User: The target is a DUF4320 family protein from Bacillota.

Target sequence: MVTVVSFLSVFTTYLNLDHVCRRVVRVVELDGQVSDRAYDVFYQLKQQTGLSPEMTVENVEYCEDQKIQLRDTFTITMTYSYPFTIFTPSVSPPVVIEIPMKVSITGMSEHYWKLPE

Starting minibinder: SMRFMIAFQRAVLRLLIAAGSDQIDEIRRLFREIDDLERKIKQRPPTDEDFDKLRDINQRILDLVLDFMNN

The predicted pose of the binder on its target:
Amino acid sequence: MVTVVSFLSVFTTYLNLDHVCRRVVRVVELDGQVSDRAYDVFYQLKQQTGLSPEMTVENVEYCEDQKIQLRDTFTITMTYSYPFTIFTPSVSPPVVIEIPMKVSITGMSEHYWKLPE
Amino acid sequence: SMRFMIAFQRAVLRLLIAAGSDQIDEIRRLFREIDDLERKIKQRPPTDEDFDKLRDINQRILDLVLDFMNN
């Protein structure tokens, strides 16, 4: 049963990471910007899930101040190193391995920016 | 992958039955929800709702296993 809990916990962590990523992508799509609201959602979901992932925005062409023009795409990548405990010996520290987790989701801006020029 | 997670989840539910879990009604509900989810993703690509459902199922199975271990 302990091994089953370990695998289910890995799945839970991955699905939580995916959930956080999807929520942030949706905010950026609606705002057309890597906005304060996107960061607020990211931090709120970090607190709710108890995870501390790294977030990067990739494959993006900004037109101004992290603004993403209507129909332009971007990718949000979240990475997390999950400490997976293999076993706990009775008289020594637990045997732990780091499982790298990565979720990348591509979105498309839904916001038109009227820019100079 | 969703398919791998689903297969593992089914195996865990079978293990809980074999081990004598008394939460049979919830286990039956979870089997039905897993079957429904698998049917949907075989017919079309998974949606955000499908991932939310998988997340819910995974948490409920984890809760069943933890409950069984504490009793």

Reply: Every structure and every effect on binding discussed here comes from computation, with no experimental measurement behind it.

User: The first step is F4M, in the binder's first helix, where F4 rests against target F11. What happens?

Reply: Predicted affinity stays about the same, so the starting design remains the running best. M4 makes no consistent contact with the target, which suggests that the contact between the two rings contributes little.

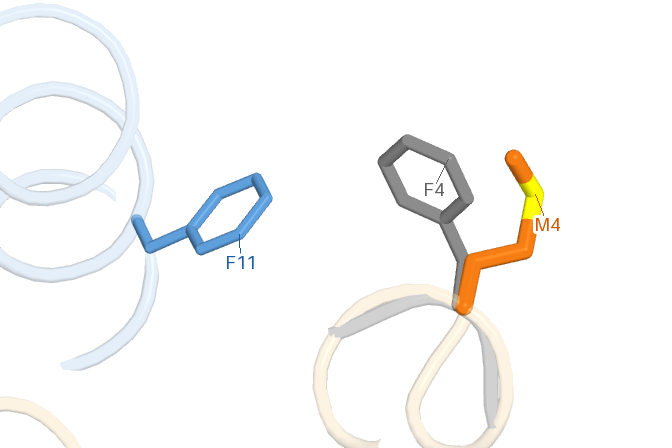
F4M beside target F11, with the old side chain in gray, the new one in orange and the target's residues in blue. Dashes in these pictures mark polar contacts in a single prediction; the text goes by what most predictions agree on, which may be fewer bonds.

User: What about D48G? Binder D48, in the third helix, lies against target R22.

Reply: This edit is predicted to strengthen binding, and it joins the running best. G48 only grazes R22, so the contacts don't explain the gain. Binder D52 already forms a salt bridge with that arginine, which may make a second acid unnecessary.

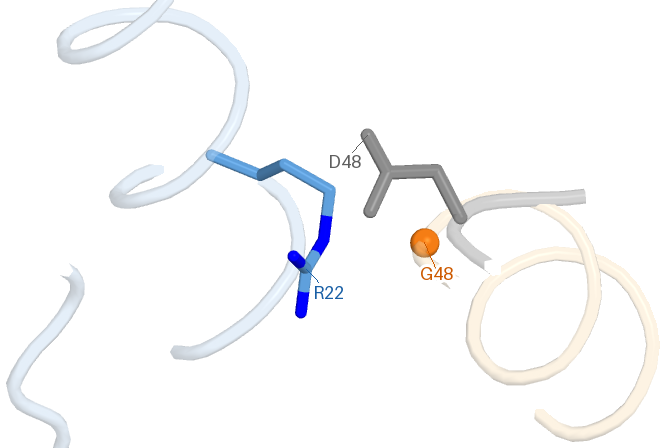
D48G shown with target R22.

User: Next is L15M, in the first helix. The binder's L15 touches target M1.

Reply: Predicted binding is essentially unchanged, and the leucine stays. The methionine keeps the contact with target M1 and also reaches V4, but the extra reach brings no evident benefit.

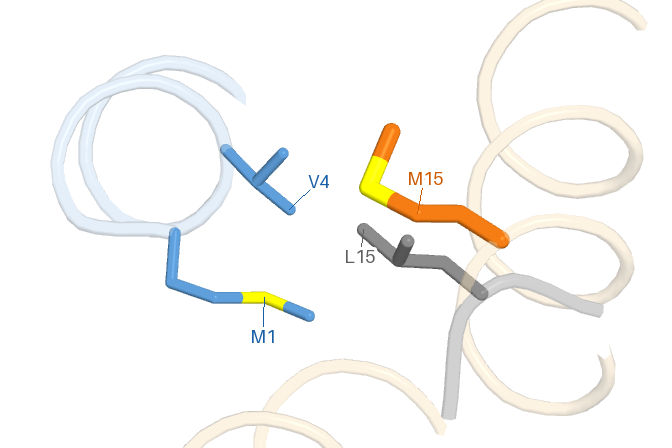
L15M shown with target M1 and V4.

User: Binder R55, in the third helix, lies along target L15 and H19 and hydrogen-bonds to N16. How does R55Y fare?

Reply: Predicted affinity decreases sharply, so the edit is dropped. Y55 touches target L15 and N16 but loses the hydrogen bond and the H19 contact. Binder N58 also loses touch with target L15, while binder Q59 gains a hydrogen bond to target T12. A rigid ring probably cannot follow the path of arginine's long, flexible chain.

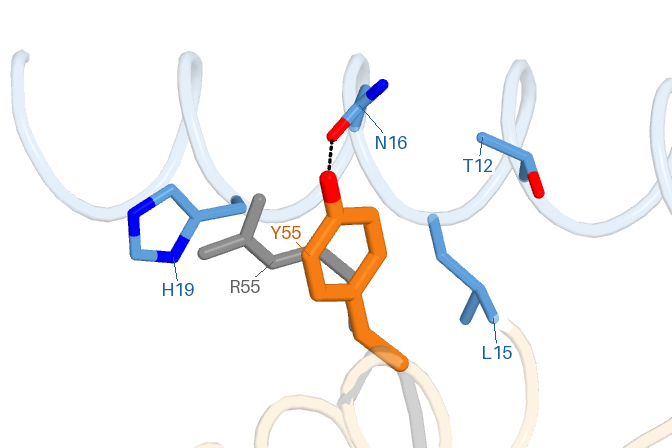
R55Y shown with target T12, L15, N16 and H19.

User: And Q9F? Binder Q9 sits in the first helix and has no consistent contact with the target.

Reply: Q9F is predicted to boost binding and is carried forward with D48G. F9 settles against target L8 and F11, and the neighboring binder F8 now reaches target V4. A nonpolar side chain likely suits this greasy patch better than glutamine's amide, extending the hydrophobic interface.

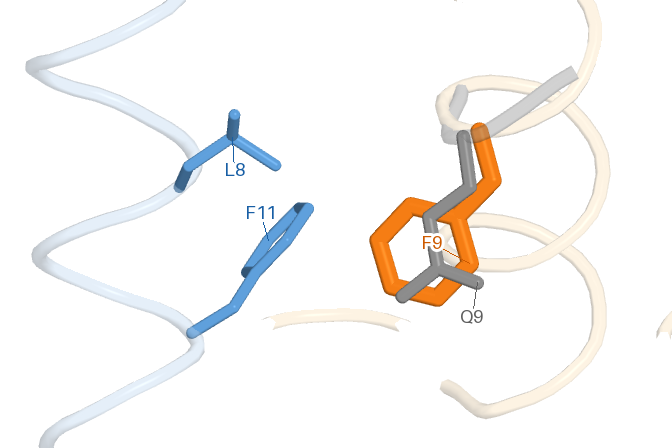
Q9F shown with target L8 and F11.

User: Suppose F4M is tried again, now with F9 present. Binder F4 still leans on target F11.

Reply: Once more, predicted affinity hardly moves, and F4 is retained. M4 again finds no lasting partner. Binder M5, F8 and F9 all touch target F11, which may be why this contact is easy to spare.

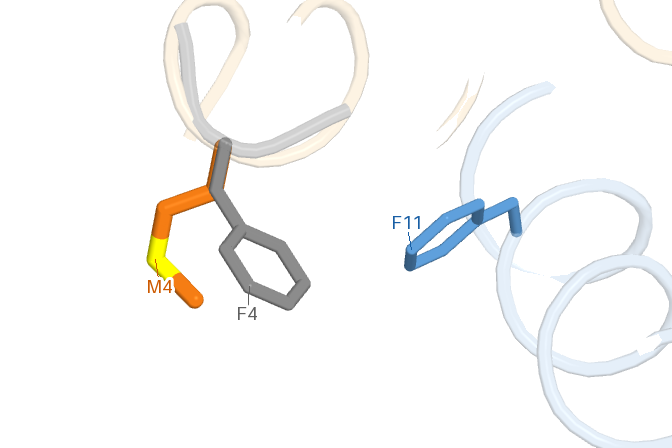
F4M on the running best, shown with target F11.

User: What does L15I do to the binder leucine that meets target M1?

Reply: It gives neither a better nor a poorer predicted binder, and the running best stands. I15 only brushes target M1. Since neither extending this contact with methionine nor loosening it with isoleucine matters much, the position appears peripheral.

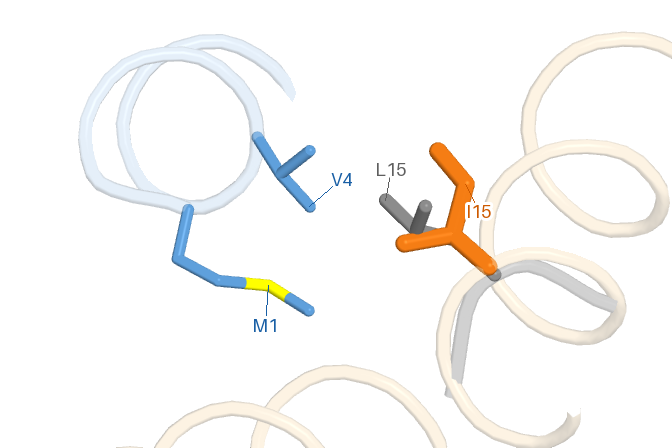
L15I shown with target M1 and V4.

User: One residue along is L16F. Binder L16 makes only glancing contact with target M1.

Reply: The edit is predicted to leave binding about where it is, so it is not kept. F16 makes fuller contact with target M1, but binder L15 loses its own. One hydrophobic contact seems simply to replace another.

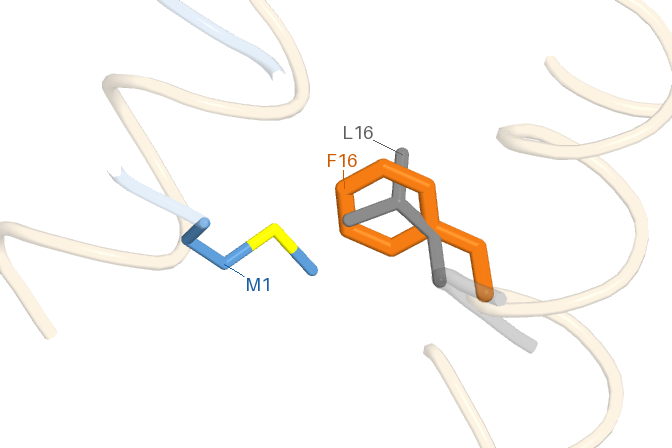
L16F shown with target M1.

User: How about F9M? The binder's F9 sits against target L8 and F11.

Reply: Predicted affinity is about level, and F9 stays. M9 just skims target F11 and no longer rests on L8, so the contacts alone don't account for the tie. The benefit at this position may come from nonpolar character more than from the ring itself.

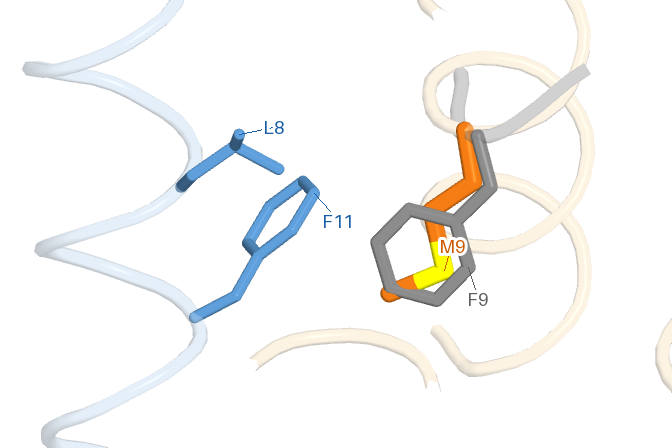
F9M shown with target L8 and F11.

User: Now R55H, replacing the binder arginine that touches target L15 and H19 and hydrogen-bonds to N16.

Reply: This is a far poorer predicted binder, and R55 remains. H55 preserves both the contact with target L15 and the hydrogen bond to N16, and binder Q59 gains a hydrogen bond to target T12, but the H19 contact disappears. Bonding to N16 is evidently not enough. Arginine's reach, or its positive charge, probably matters too.

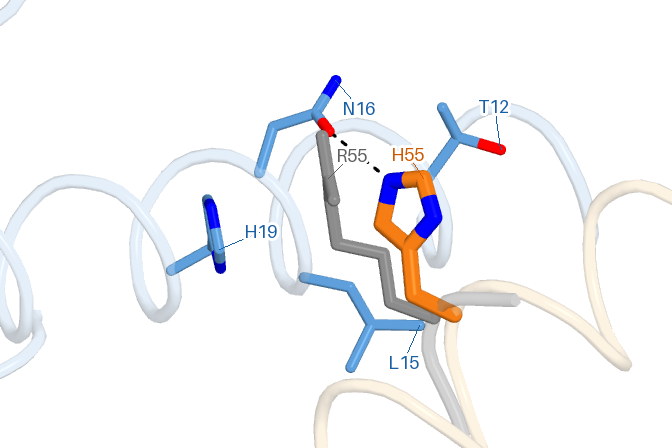
R55H shown with target T12, L15, N16 and H19.

User: In the third helix, binder L54 is in contact with target L15. What comes of L54I?

Reply: No appreciable change in binding is predicted, so the running best keeps L54. I54 touches the same target leucine. The two side chains match in size and hydrophobicity, and the different branching appears to be tolerated.

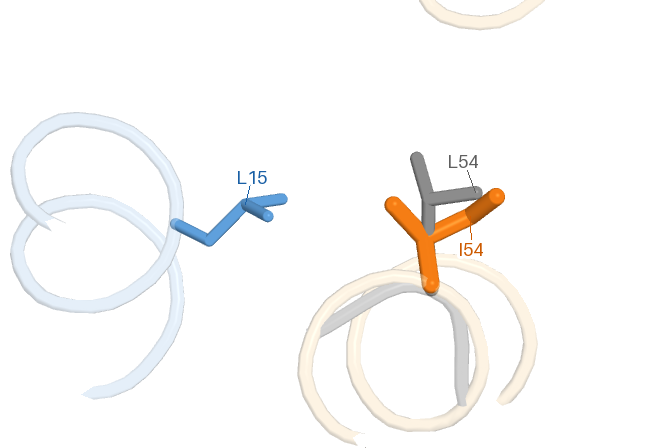
L54I shown with target L15.

User: The next step is F8D, in the first helix. Binder F8 nestles among target V4, F7, L8 and F11.

Reply: F8D is predicted to weaken binding severely and is discarded. The variant cannot be placed reliably on the target, so there are no new contacts to describe. Removing a large ring and putting a charge among nonpolar side chains probably disrupts the core of the interface, since a carboxylate there would give up water without gaining a partner.

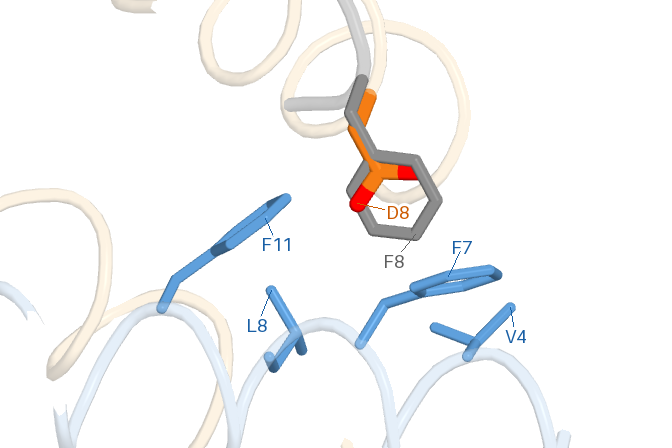
F8D shown with target V4, F7, L8 and F11.

User: What about L62F? Binder L62, in the third helix, covers target V5 and L8.

Reply: The two designs are predicted to bind about equally well, and L62 stays. F62 covers the same target residues, so there seems to be room for a larger hydrophobic group but no reward for it. Elsewhere, binder D52 comes close to the like charge of target D18, though whether that offsets any gain is unclear.

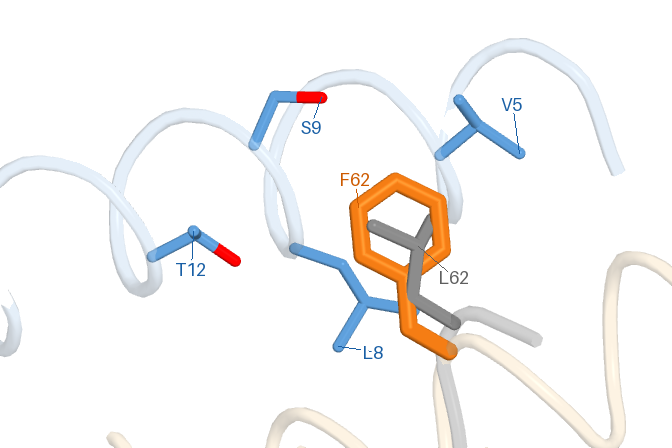
L62F shown with target V5, L8, S9 and T12.

User: And R55L? Binder R55 still has its contacts with target L15 and H19 and its hydrogen bond to N16.

Reply: Leucine is predicted to diminish binding, though less drastically than tyrosine or histidine, and it is not adopted. L55 lies against target L15 and N16, with no hydrogen bond and no H19 contact. All three replacements lose H19 and the positive charge. Leucine may cost less because it mimics the aliphatic part of arginine better than a ring does.

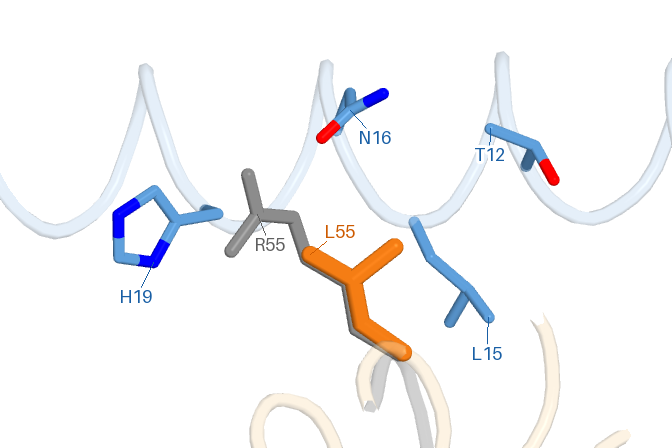
R55L shown with target T12, L15, N16 and H19.

User: Binder N58, in the third helix, hydrogen-bonds to target T12 and the backbone of L8, and touches target L15. What does N58F do?

Reply: Predicted affinity decreases steeply, so the asparagine is kept. No dependable bound arrangement emerges for this variant. A phenyl ring cannot make the amide's hydrogen bonds, and it is probably too bulky for a position this close to the target's backbone.

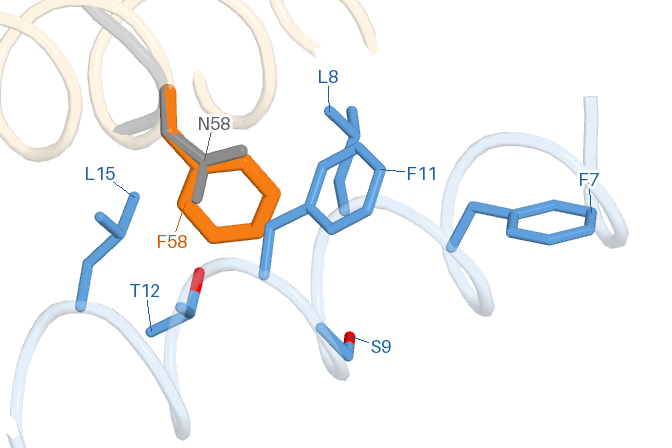
N58F laid onto the earlier design's pose, with target F7, L8, S9, F11, T12 and L15.

User: Take F4H, at the binder ring that rests on target F11.

Reply: It makes little difference to predicted binding, and the running best is unchanged. Like methionine, histidine forms no stable contact with the target. That even a polar replacement is tolerated supports the idea that this position bears little load.

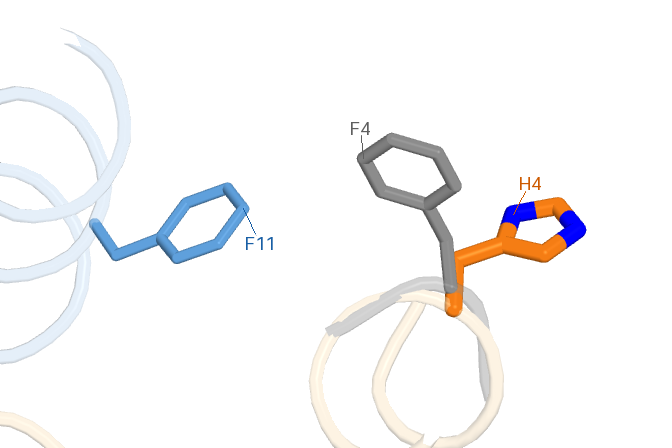
F4H shown with target F11.

User: How does F51W fare? Binder F51, in the third helix, touches target D18.

Reply: Predicted affinity increases, and W51 joins F9 and G48 in the running best. The tryptophan keeps the contact with target D18 and also spreads over target Y14 and L15. Its larger ring system likely buries hydrophobic surface that phenylalanine leaves uncovered.

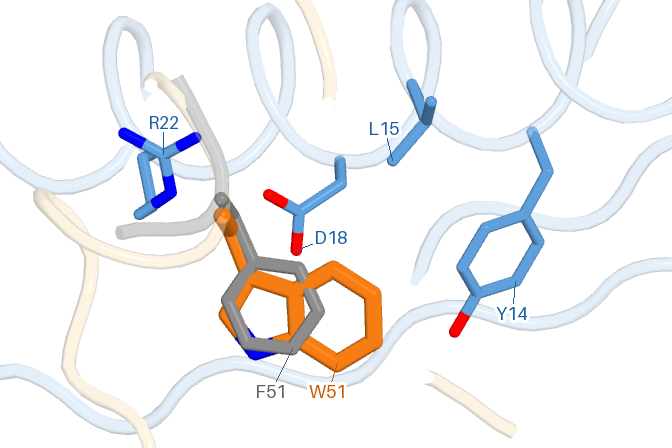
F51W shown with target Y14, L15, D18 and R22.

User: Next door is D52P. Binder D52 hydrogen-bonds to target H19 and forms a salt bridge with R22.

Reply: The result is a much poorer predicted binder, so D52 stays. P52 has no persistent contact with the target, and both polar interactions are gone. Proline also lacks the backbone NH used in helical hydrogen bonding and may distort the third helix. This edit cannot separate the two effects.

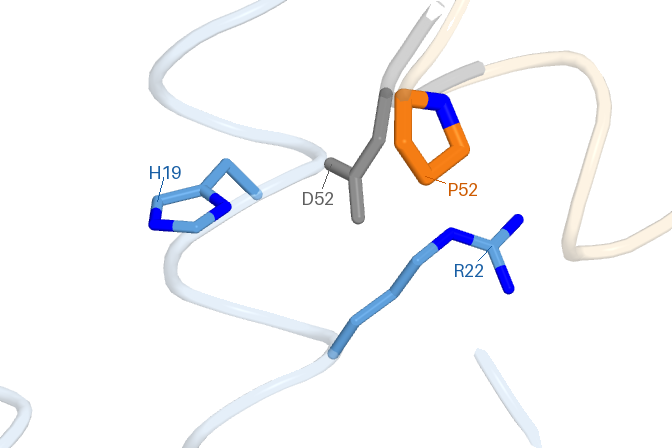
D52P shown with target H19 and R22.

User: Which design comes out best overall?

Reply: The one carrying Q9F/D48G/F51W. It is predicted to bind far more strongly than the starting design, and its interface is modelled with confidence.

Final sequence: SMRFMIAFFRAVLRLLIAAGSDQIDEIRRLFREIDDLERKIKQRPPTGEDWDKLRDINQRILDLVLDFMNN

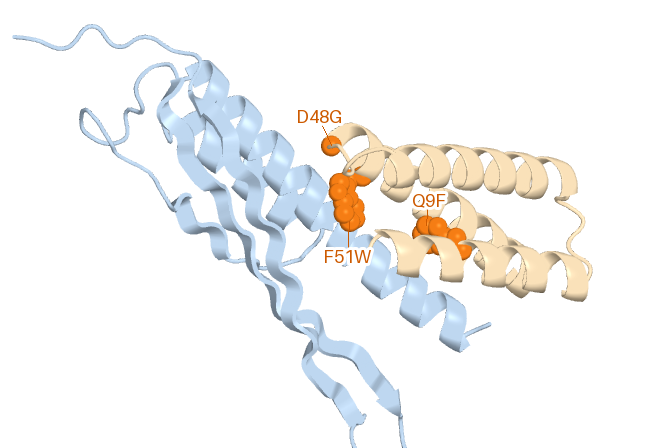
The whole final complex, with the target in pale blue, the binder in pale orange and the side chains changed by Q9F/D48G/F51W as orange spheres.

User: So what does this target want from a binder?

Reply: The predictions favor hydrophobic cover along the target's helical face, supported by well-placed polar side chains. Binder F8 supplies a large nonpolar group among target V4, F7, L8 and F11. Beside it, position 9 favors a hydrophobic residue, with phenylalanine and methionine about equal. At binder position 51, tryptophan is preferred to phenylalanine and spans target Y14, L15 and D18.

On the binder's third helix, the predictions favor the small amide of N58 for hydrogen bonds to target T12 and the L8 backbone, the long chain of R55 for reaching target L15, N16 and H19, and the acid of D52 for pairing with target H19 and R22. Glycine does better than aspartate at binder position 48, for uncertain reasons.

Binder positions 4, 15, 16, 54 and 62 tolerate the edits tried without a predicted gain. What the predictions disfavor is an acid in the hydrophobic core at 8, a bulky ring at 58, a ring or leucine in place of R55, and proline at 52.